Designing a minibinder against a Planococcus UVR domain-containing protein

A tryptophan stood out on one helix of the target, a UVR domain-containing protein from Planococcus. The binding site ran from it along a row of leucines and across to an exposed strand ending near an arginine. All structures and outcomes here were computed, so any effect on binding, however believable, remains a prediction.

The target sequence: MKQSNFRPQDQRAAEKEHWRIEGSLNAIEELLEVGEYEVAARRAEEILRSTKEIERLAKAKKEWDGLGRLLEDLKKTGIHFERMTRHDGIW

The 74-residue starting binder: MSLSKKEKKLAKKAKKVASELVKVVAEDEDDDDDDYLRFTIDGETKEIEGISPSQLPKIISLLTSLKSEVKKLQ

A model of the two together, with the target as the first chain:
Amino acid sequence: MKQSNFRPQDQRAAEKEHWRIEGSLNAIEELLEVGEYEVAARRAEEILRSTKEIERLAKAKKEWDGLGRLLEDLKKTGIHFERMTRHDGIW
Amino acid sequence: MSLSKKEKKLAKKAKKVASELVKVVAEDEDDDDDDYLRFTIDGETKEIEGISPSQLPKIISLLTSLKSEVKKLQ
């Protein structure tokens, strides 16, 4: 997994989805070999869901970075917005 | 050219966009949101808390529009 594709707070979730995909791919190979085609199809649906979650997390990183660049452009015009992340968001 | 007049126009536009950003963020509250914006207009610092990834497209759109409006003043 390329960690730089994800925000720091998303990297653990992205890693879990990557592991889930790997495990599902291995399971599909075995299920096809023993003729469990419907079970293999359900595991393929899980892969699709995990891939979409990875896409959502990566998109959040791209948009957050894009926001940062936009705010730097605004700063040059005299308008000062700063993007921030709270470290103590846990209760 | 008067920096004071230009600064007042910029501040007015920035305040309008900041108000719109507050409304966008307040529309949906997500307890897991750690992200926020801090801004200073006319010497006052305010924060817009609870930015979720789902709100980023609207926030980027509003700030892109602000950037475009500011370029017309220059």

The binder's first strand paired with the target's strand from His80 to Met84. Its second helix lay along the target's Trp64, Leu67, Leu70 and Leu74, while Glu47 and Glu49 on its second strand formed salt bridges with the target's Arg86. A script mutated the binder, and each candidate was built on and compared with the best design so far, the reference.

The first candidate changed Thr64 to Ser and Ser68 to Glu, both in the second helix, and ranked higher. Position 64 only grazed the target's Leu70 before and after, and position 68 had no lasting contact, so neither readily explains the gain. Elsewhere, the binder's Asp33 gained a hydrogen bond to the target's Gln9, and its Tyr36 reached the target's Thr85. This became the reference.

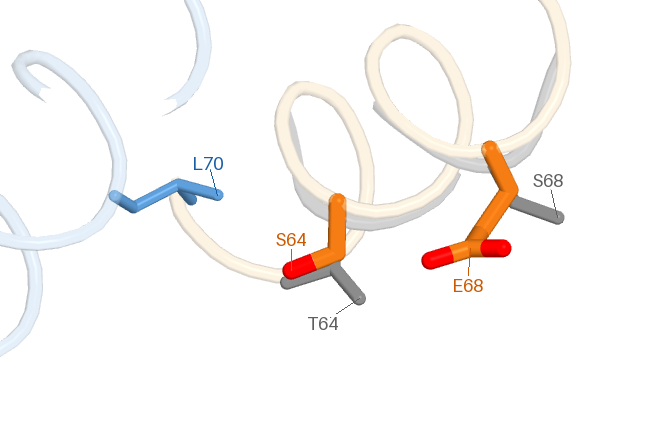
Thr64 to Ser and Ser68 to Glu with the target's Leu70, showing old side chains in gray, new ones in orange and target residues in blue. These views use one predicted model apiece and draw its polar contacts as dashes; the description keeps to bonds found in a majority of the models.

Ser64 to Leu, with Gln74 to Thr at the binder's tail, was inferior by the score. The leucine rested against the target's Leu70, but the threonine lost glutamine's hydrogen bond to the backbone of the target's Thr77. The added hydrophobic contact was not enough to carry the pair.

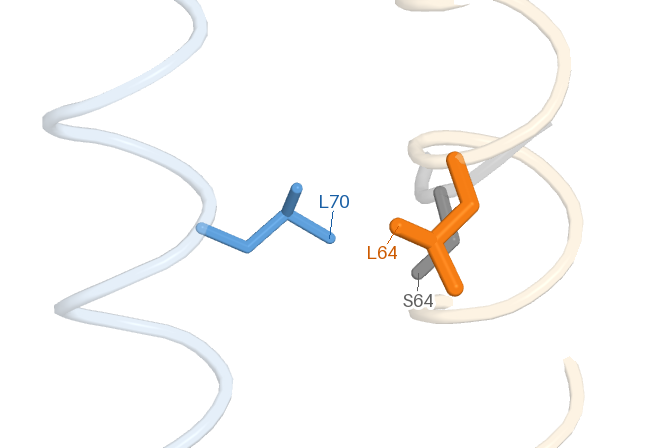
Ser64 to Leu beside the target's Leu70.

Leu37 to Phe and Phe39 to Val, both in the first strand, made the binder far less likely to bind, by the model. Position 37 shifted from the target's Arg83 to its Leu67, while the valine still touched the target's Phe81. Moving the aromatic bulk along the strand may have disturbed the fit between the two proteins.

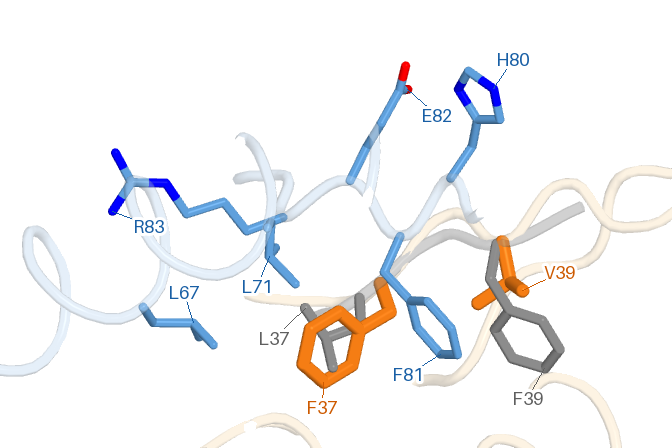
Leu37 to Phe and Phe39 to Val among the target's Leu67, Phe81 and Arg83.

The next candidate combined Glu47 to Val in the second strand with Leu56 to Ser in the second helix, and ranked far lower. The model could not place it reliably. Valine could not replace the salt bridge to the target's Arg86, and serine offered little of the nonpolar surface that had covered the target's Glu63 and Trp64. Either loss could have mattered.

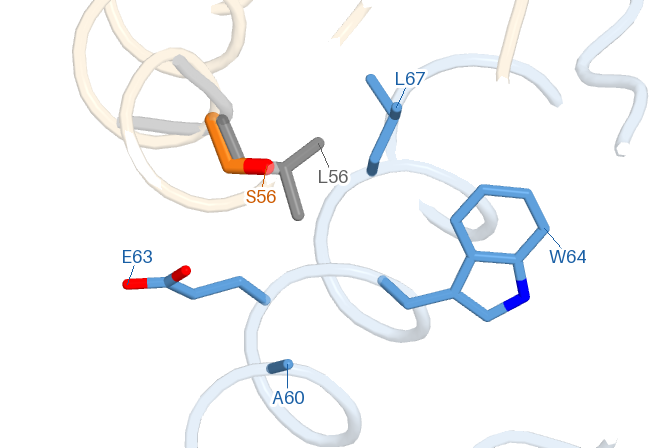
Leu56 to Ser near the target's Glu63 and Trp64.

With Asp34 to Glu in the loop before the first strand and Tyr36 to Lys within that strand, the binder ranked lower. Both positions kept their backbone hydrogen bonds but stopped packing against the target. The tyrosine had spanned the target's Met84, Thr85 and Arg86, a surface that probably suited a flat ring better than a flexible, charged chain.

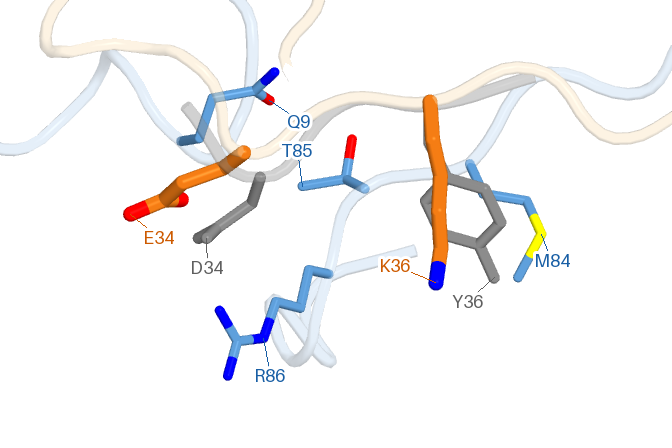
Tyr36 to Lys and Asp34 to Glu by the target's Met84, Thr85 and Arg86.

Asp35 to Ser in the first strand and Pro53 to Leu in the second helix gave a candidate inferior by the score. Leucine kept proline's contacts with the target's Arg7 and Ala60. Serine still touched the target's Trp64 but lost the salt bridge to its Arg7 and the hydrogen bonds to its Gln9 and Thr85, making the missing carboxylate the likelier cause.

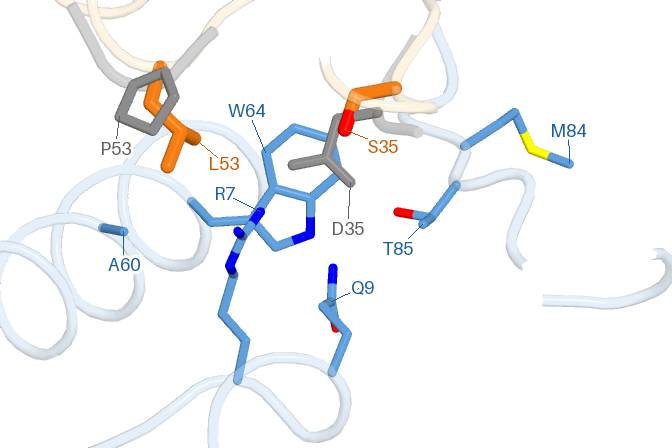
Asp35 to Ser and Pro53 to Leu with the target's Arg7, Gln9, Ala60, Trp64 and Thr85.

Leu37 to Val and Glu49 to Arg, one in each strand, ranked far lower, and no dependable complex emerged. Valine shortened a side chain that had leaned on the target's Arg83. Arginine put a positive charge where glutamate had paired with the target's Arg86, plausibly turning attraction into repulsion.

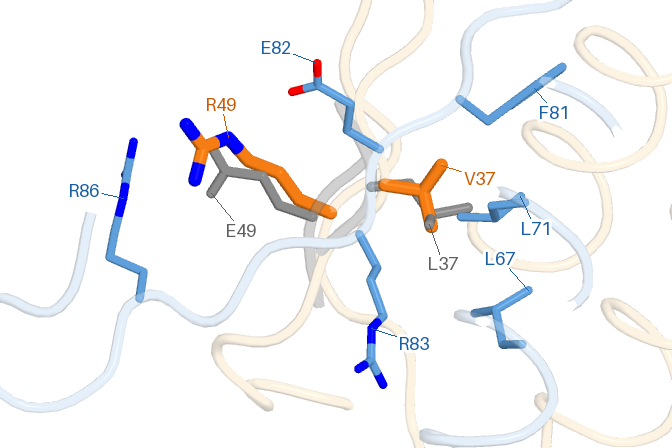
Leu37 to Val and Glu49 to Arg near the target's Arg83 and Arg86.

Two mutations in the second helix, Ser64 to Val and Val70 to Met, left the binder much less likely to bind, by the model. Its position on the target was uncertain. The binder's Val70 had fitted against the target's Thr77 and Ile79, where methionine may have been too long, though valine at 64 also suits a helix only modestly.

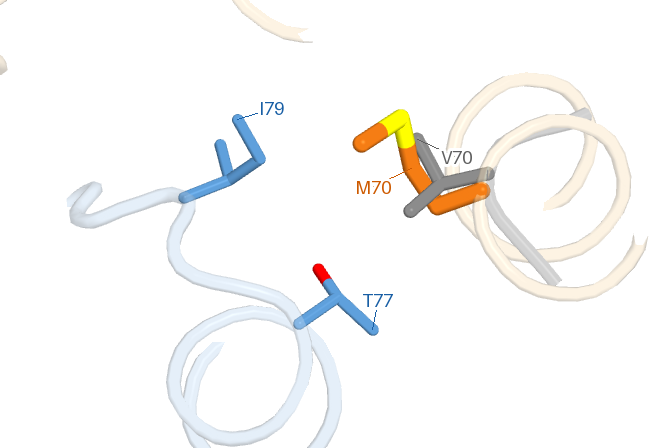
Val70 to Met beside the target's Thr77 and Ile79.

Ile60 to Leu and Leu66 to Tyr, in the same helix, proved far inferior by the score, with no convincing pose. The isoleucine had contacted the target's Glu63 and Leu67, and the original leucine its Leu74 and Ile79. Altered branching or a bulky ring with a hydroxyl could each have spoiled close packing.

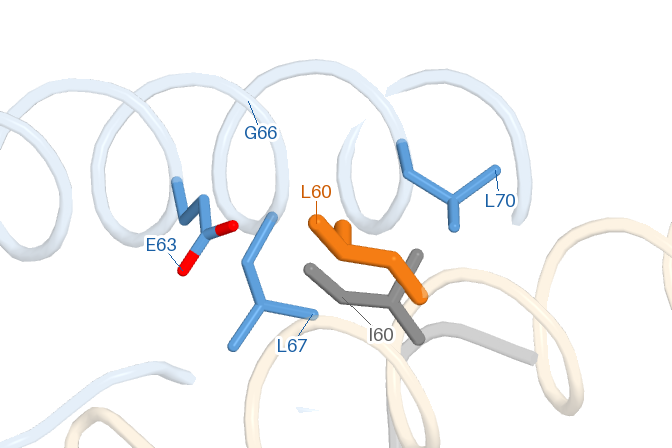
Ile60 to Leu among the target's Glu63, Gly66, Leu67 and Leu70.

Another candidate carried Leu37 to Asn and Glu49 to Lys in the two strands. It ranked far lower and could not be docked with confidence. A polar amide replaced the leucine against the target's Arg83, and a positive charge again replaced a partner of its Arg86. Since both positions changed together once more, their effects could not be separated.

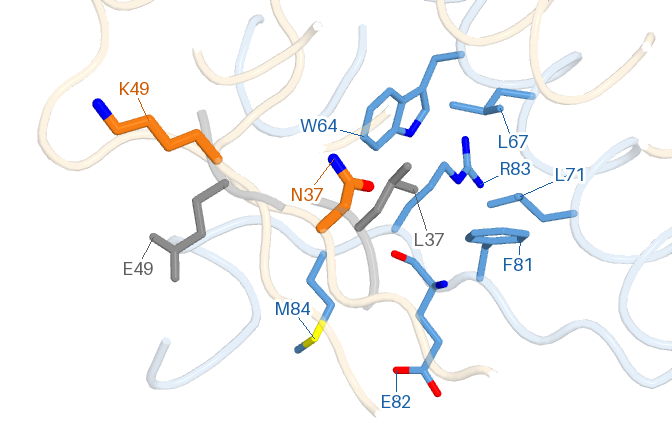
Leu37 to Asn and Glu49 to Lys with the target's Leu67, Phe81 and Arg83.

Ala14 to Gly in the first helix and Arg38 to Asn in the first strand ranked about level with the reference, which was retained. The alanine had only brushed the target's Ile79 and Phe81, and glycine still brushed the latter. Asparagine gave up packing on the target's Met84 but kept the backbone hydrogen bond to its Glu82, suggesting that position 38 contributed mainly through its backbone.

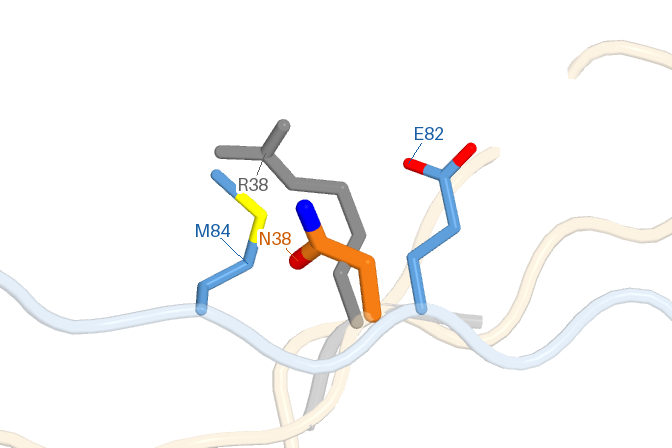
Arg38 to Asn beside the target's Glu82 and Met84.

By the model, Glu49 to Gln in the second strand and Leu66 to Ser in the second helix made binding less likely. The neutral glutamine lost the salt bridge and scarcely met the target's Arg86. The small, polar serine no longer reached the target's Leu74 and Ile79.

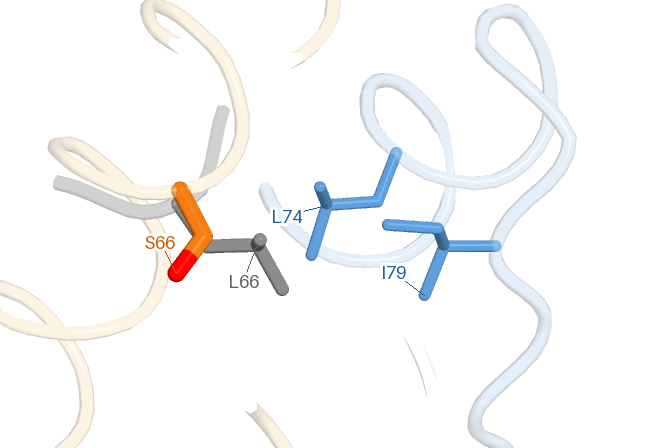
Leu66 to Ser near the target's Leu74 and Ile79.

Asp34 to Lys in the loop and Lys67 to Leu in the second helix produced a candidate that ranked far higher. The new lysine kept the backbone hydrogen bond to the target's Arg86. The leucine gave up a salt bridge to the target's Asp73 but still packed against its Leu70, Asp73 and Leu74. A nonpolar side chain probably suited that leucine-rich surface better, although the loop mutation may share the credit. Both were carried into the new reference.

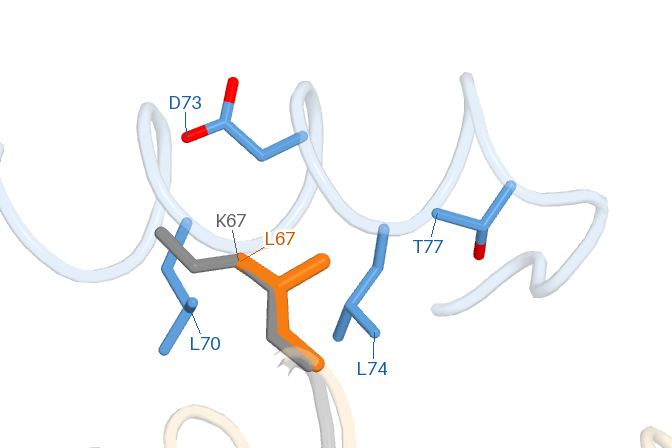
Lys67 to Leu against the target's Leu70, Asp73 and Leu74.

Ser4 to Thr and Leu21 to Ile in the first helix, with Leu56 to Phe and Val70 to Ala in the second, were together superior by the score. Phenylalanine kept the contacts with the target's Glu63 and Trp64 and added its Arg7, perhaps because the ring covered more surface. Position 4 stayed clear of the target, the isoleucine loosened contact with its Phe81, and the alanine kept its Thr77 but lost its Ile79. The binder's Asp32 also gained a salt bridge to the target's Arg56. All four mutations entered the reference.

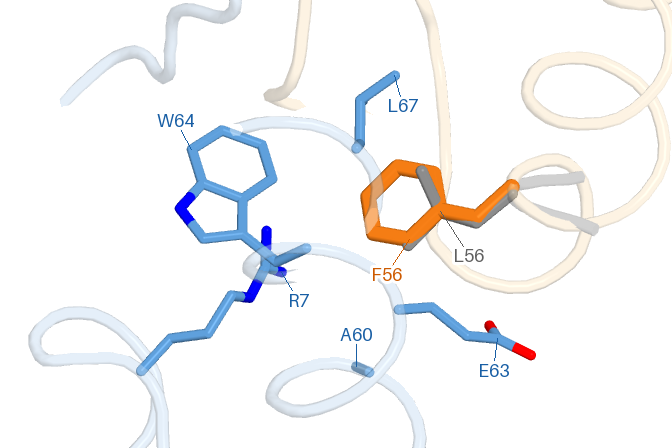
Leu56 to Phe with the target's Arg7, Glu63 and Trp64.

Leu10 to Ile in the first helix, Glu47 to Asp and Glu49 to Leu in the second strand, and Leu66 to Phe in the second helix ranked far lower as a set. The isoleucine still met the target's Ile79, and the phenylalanine its Leu74 and Ile79. Both salt bridges to the target's Arg86 vanished, however, the most evident explanation. Aspartate kept the charge but apparently lacked the reach.

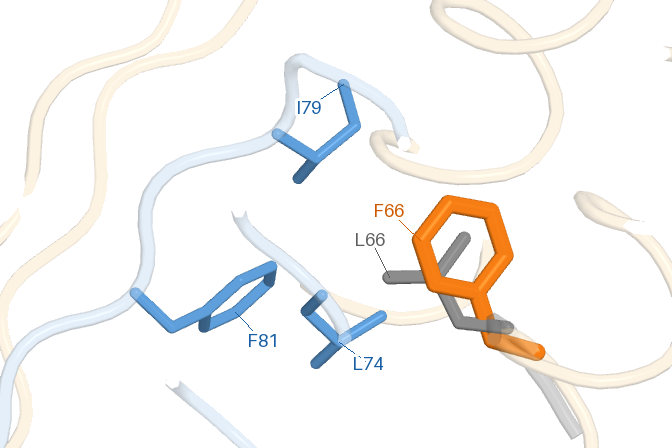
Leu66 to Phe by the target's Leu74, Ile79 and Phe81.

Ala18 to Gly in the first helix, Leu37 to Met and Phe39 to Pro in the first strand, and Leu67 to Asn in the second helix were far inferior by the score. No trustworthy pose remained. The first three positions had all been near or against the target's Phe81, and proline lacks the backbone NH used in sheet hydrogen bonding. Asparagine also brought a short, polar group to the target's Leu70 and Leu74.

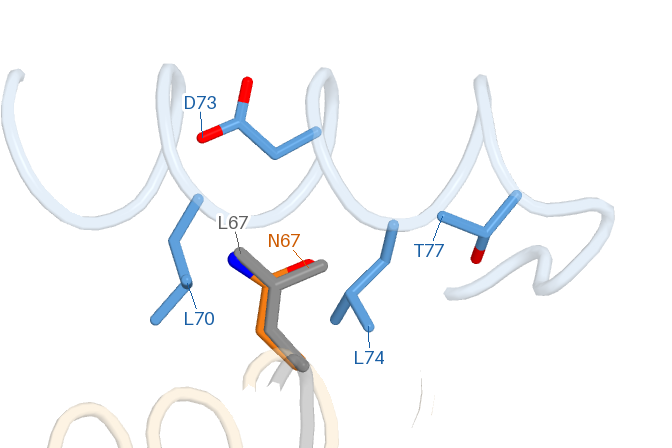
Leu67 to Asn near the target's Leu70, Asp73 and Leu74.

Glu49 to Gln in the second strand, paired with Phe56 to Met in the second helix, made the binder far less likely to bind, by the model. Glutamine lost touch with the target's Arg86. Methionine contacted the target's Glu63 and Leu67 but let go of its Arg7 and Trp64, so both ionic and aromatic contacts were missing.

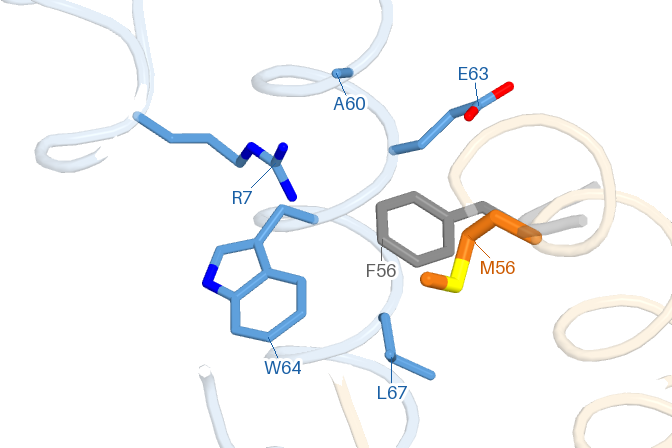
Phe56 to Met among the target's Arg7, Glu63, Trp64 and Leu67.

The best design was therefore the reference carrying Ser4 to Thr, Leu21 to Ile, Asp34 to Lys, Leu56 to Phe, Thr64 to Ser, Lys67 to Leu, Ser68 to Glu and Val70 to Ala. It ranked far above the start, with a confidently predicted interface in which its Lys34 also formed a salt bridge to the target's Asp88.

Its sequence: MSLTKKEKKLAKKAKKVASEIVKVVAEDEDDDDKDYLRFTIDGETKEIEGISPSQFPKIISLLSSLLEEAKKLQ

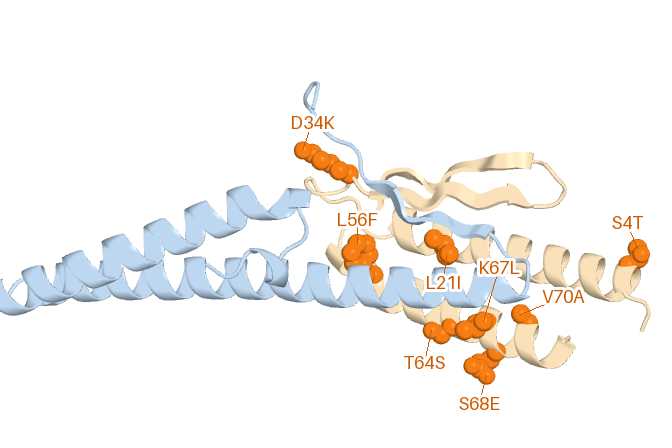
The final complex, with the target in pale blue, the binder in pale orange and side chains that differ from the start as orange spheres.

Mutations always came in groups, so advice on individual positions is inferred. The predictions favored a binder strand paired with the target's edge, with Tyr36 over the target's Met84 to Arg86, and Leu37 and Phe39 against its Phe81. They favored acidic partners for the target's arginines: Asp35 for Arg7, and Glu47 and Glu49 for Arg86. Along the binder's second helix, they favored phenylalanine at 56 against the target's Trp64, isoleucine at 60, leucines at 63, 66 and 67 against the target's hydrophobic stretch, and small residues at 64 and 70. Every candidate that replaced the binder's Leu37, Phe39, Glu47, Glu49 or Leu66 ranked lower. The predictions argued most against neutralizing or reversing the charges facing the target's Arg86, putting proline in the pairing strand, or setting short polar side chains against the target's tryptophan and leucines.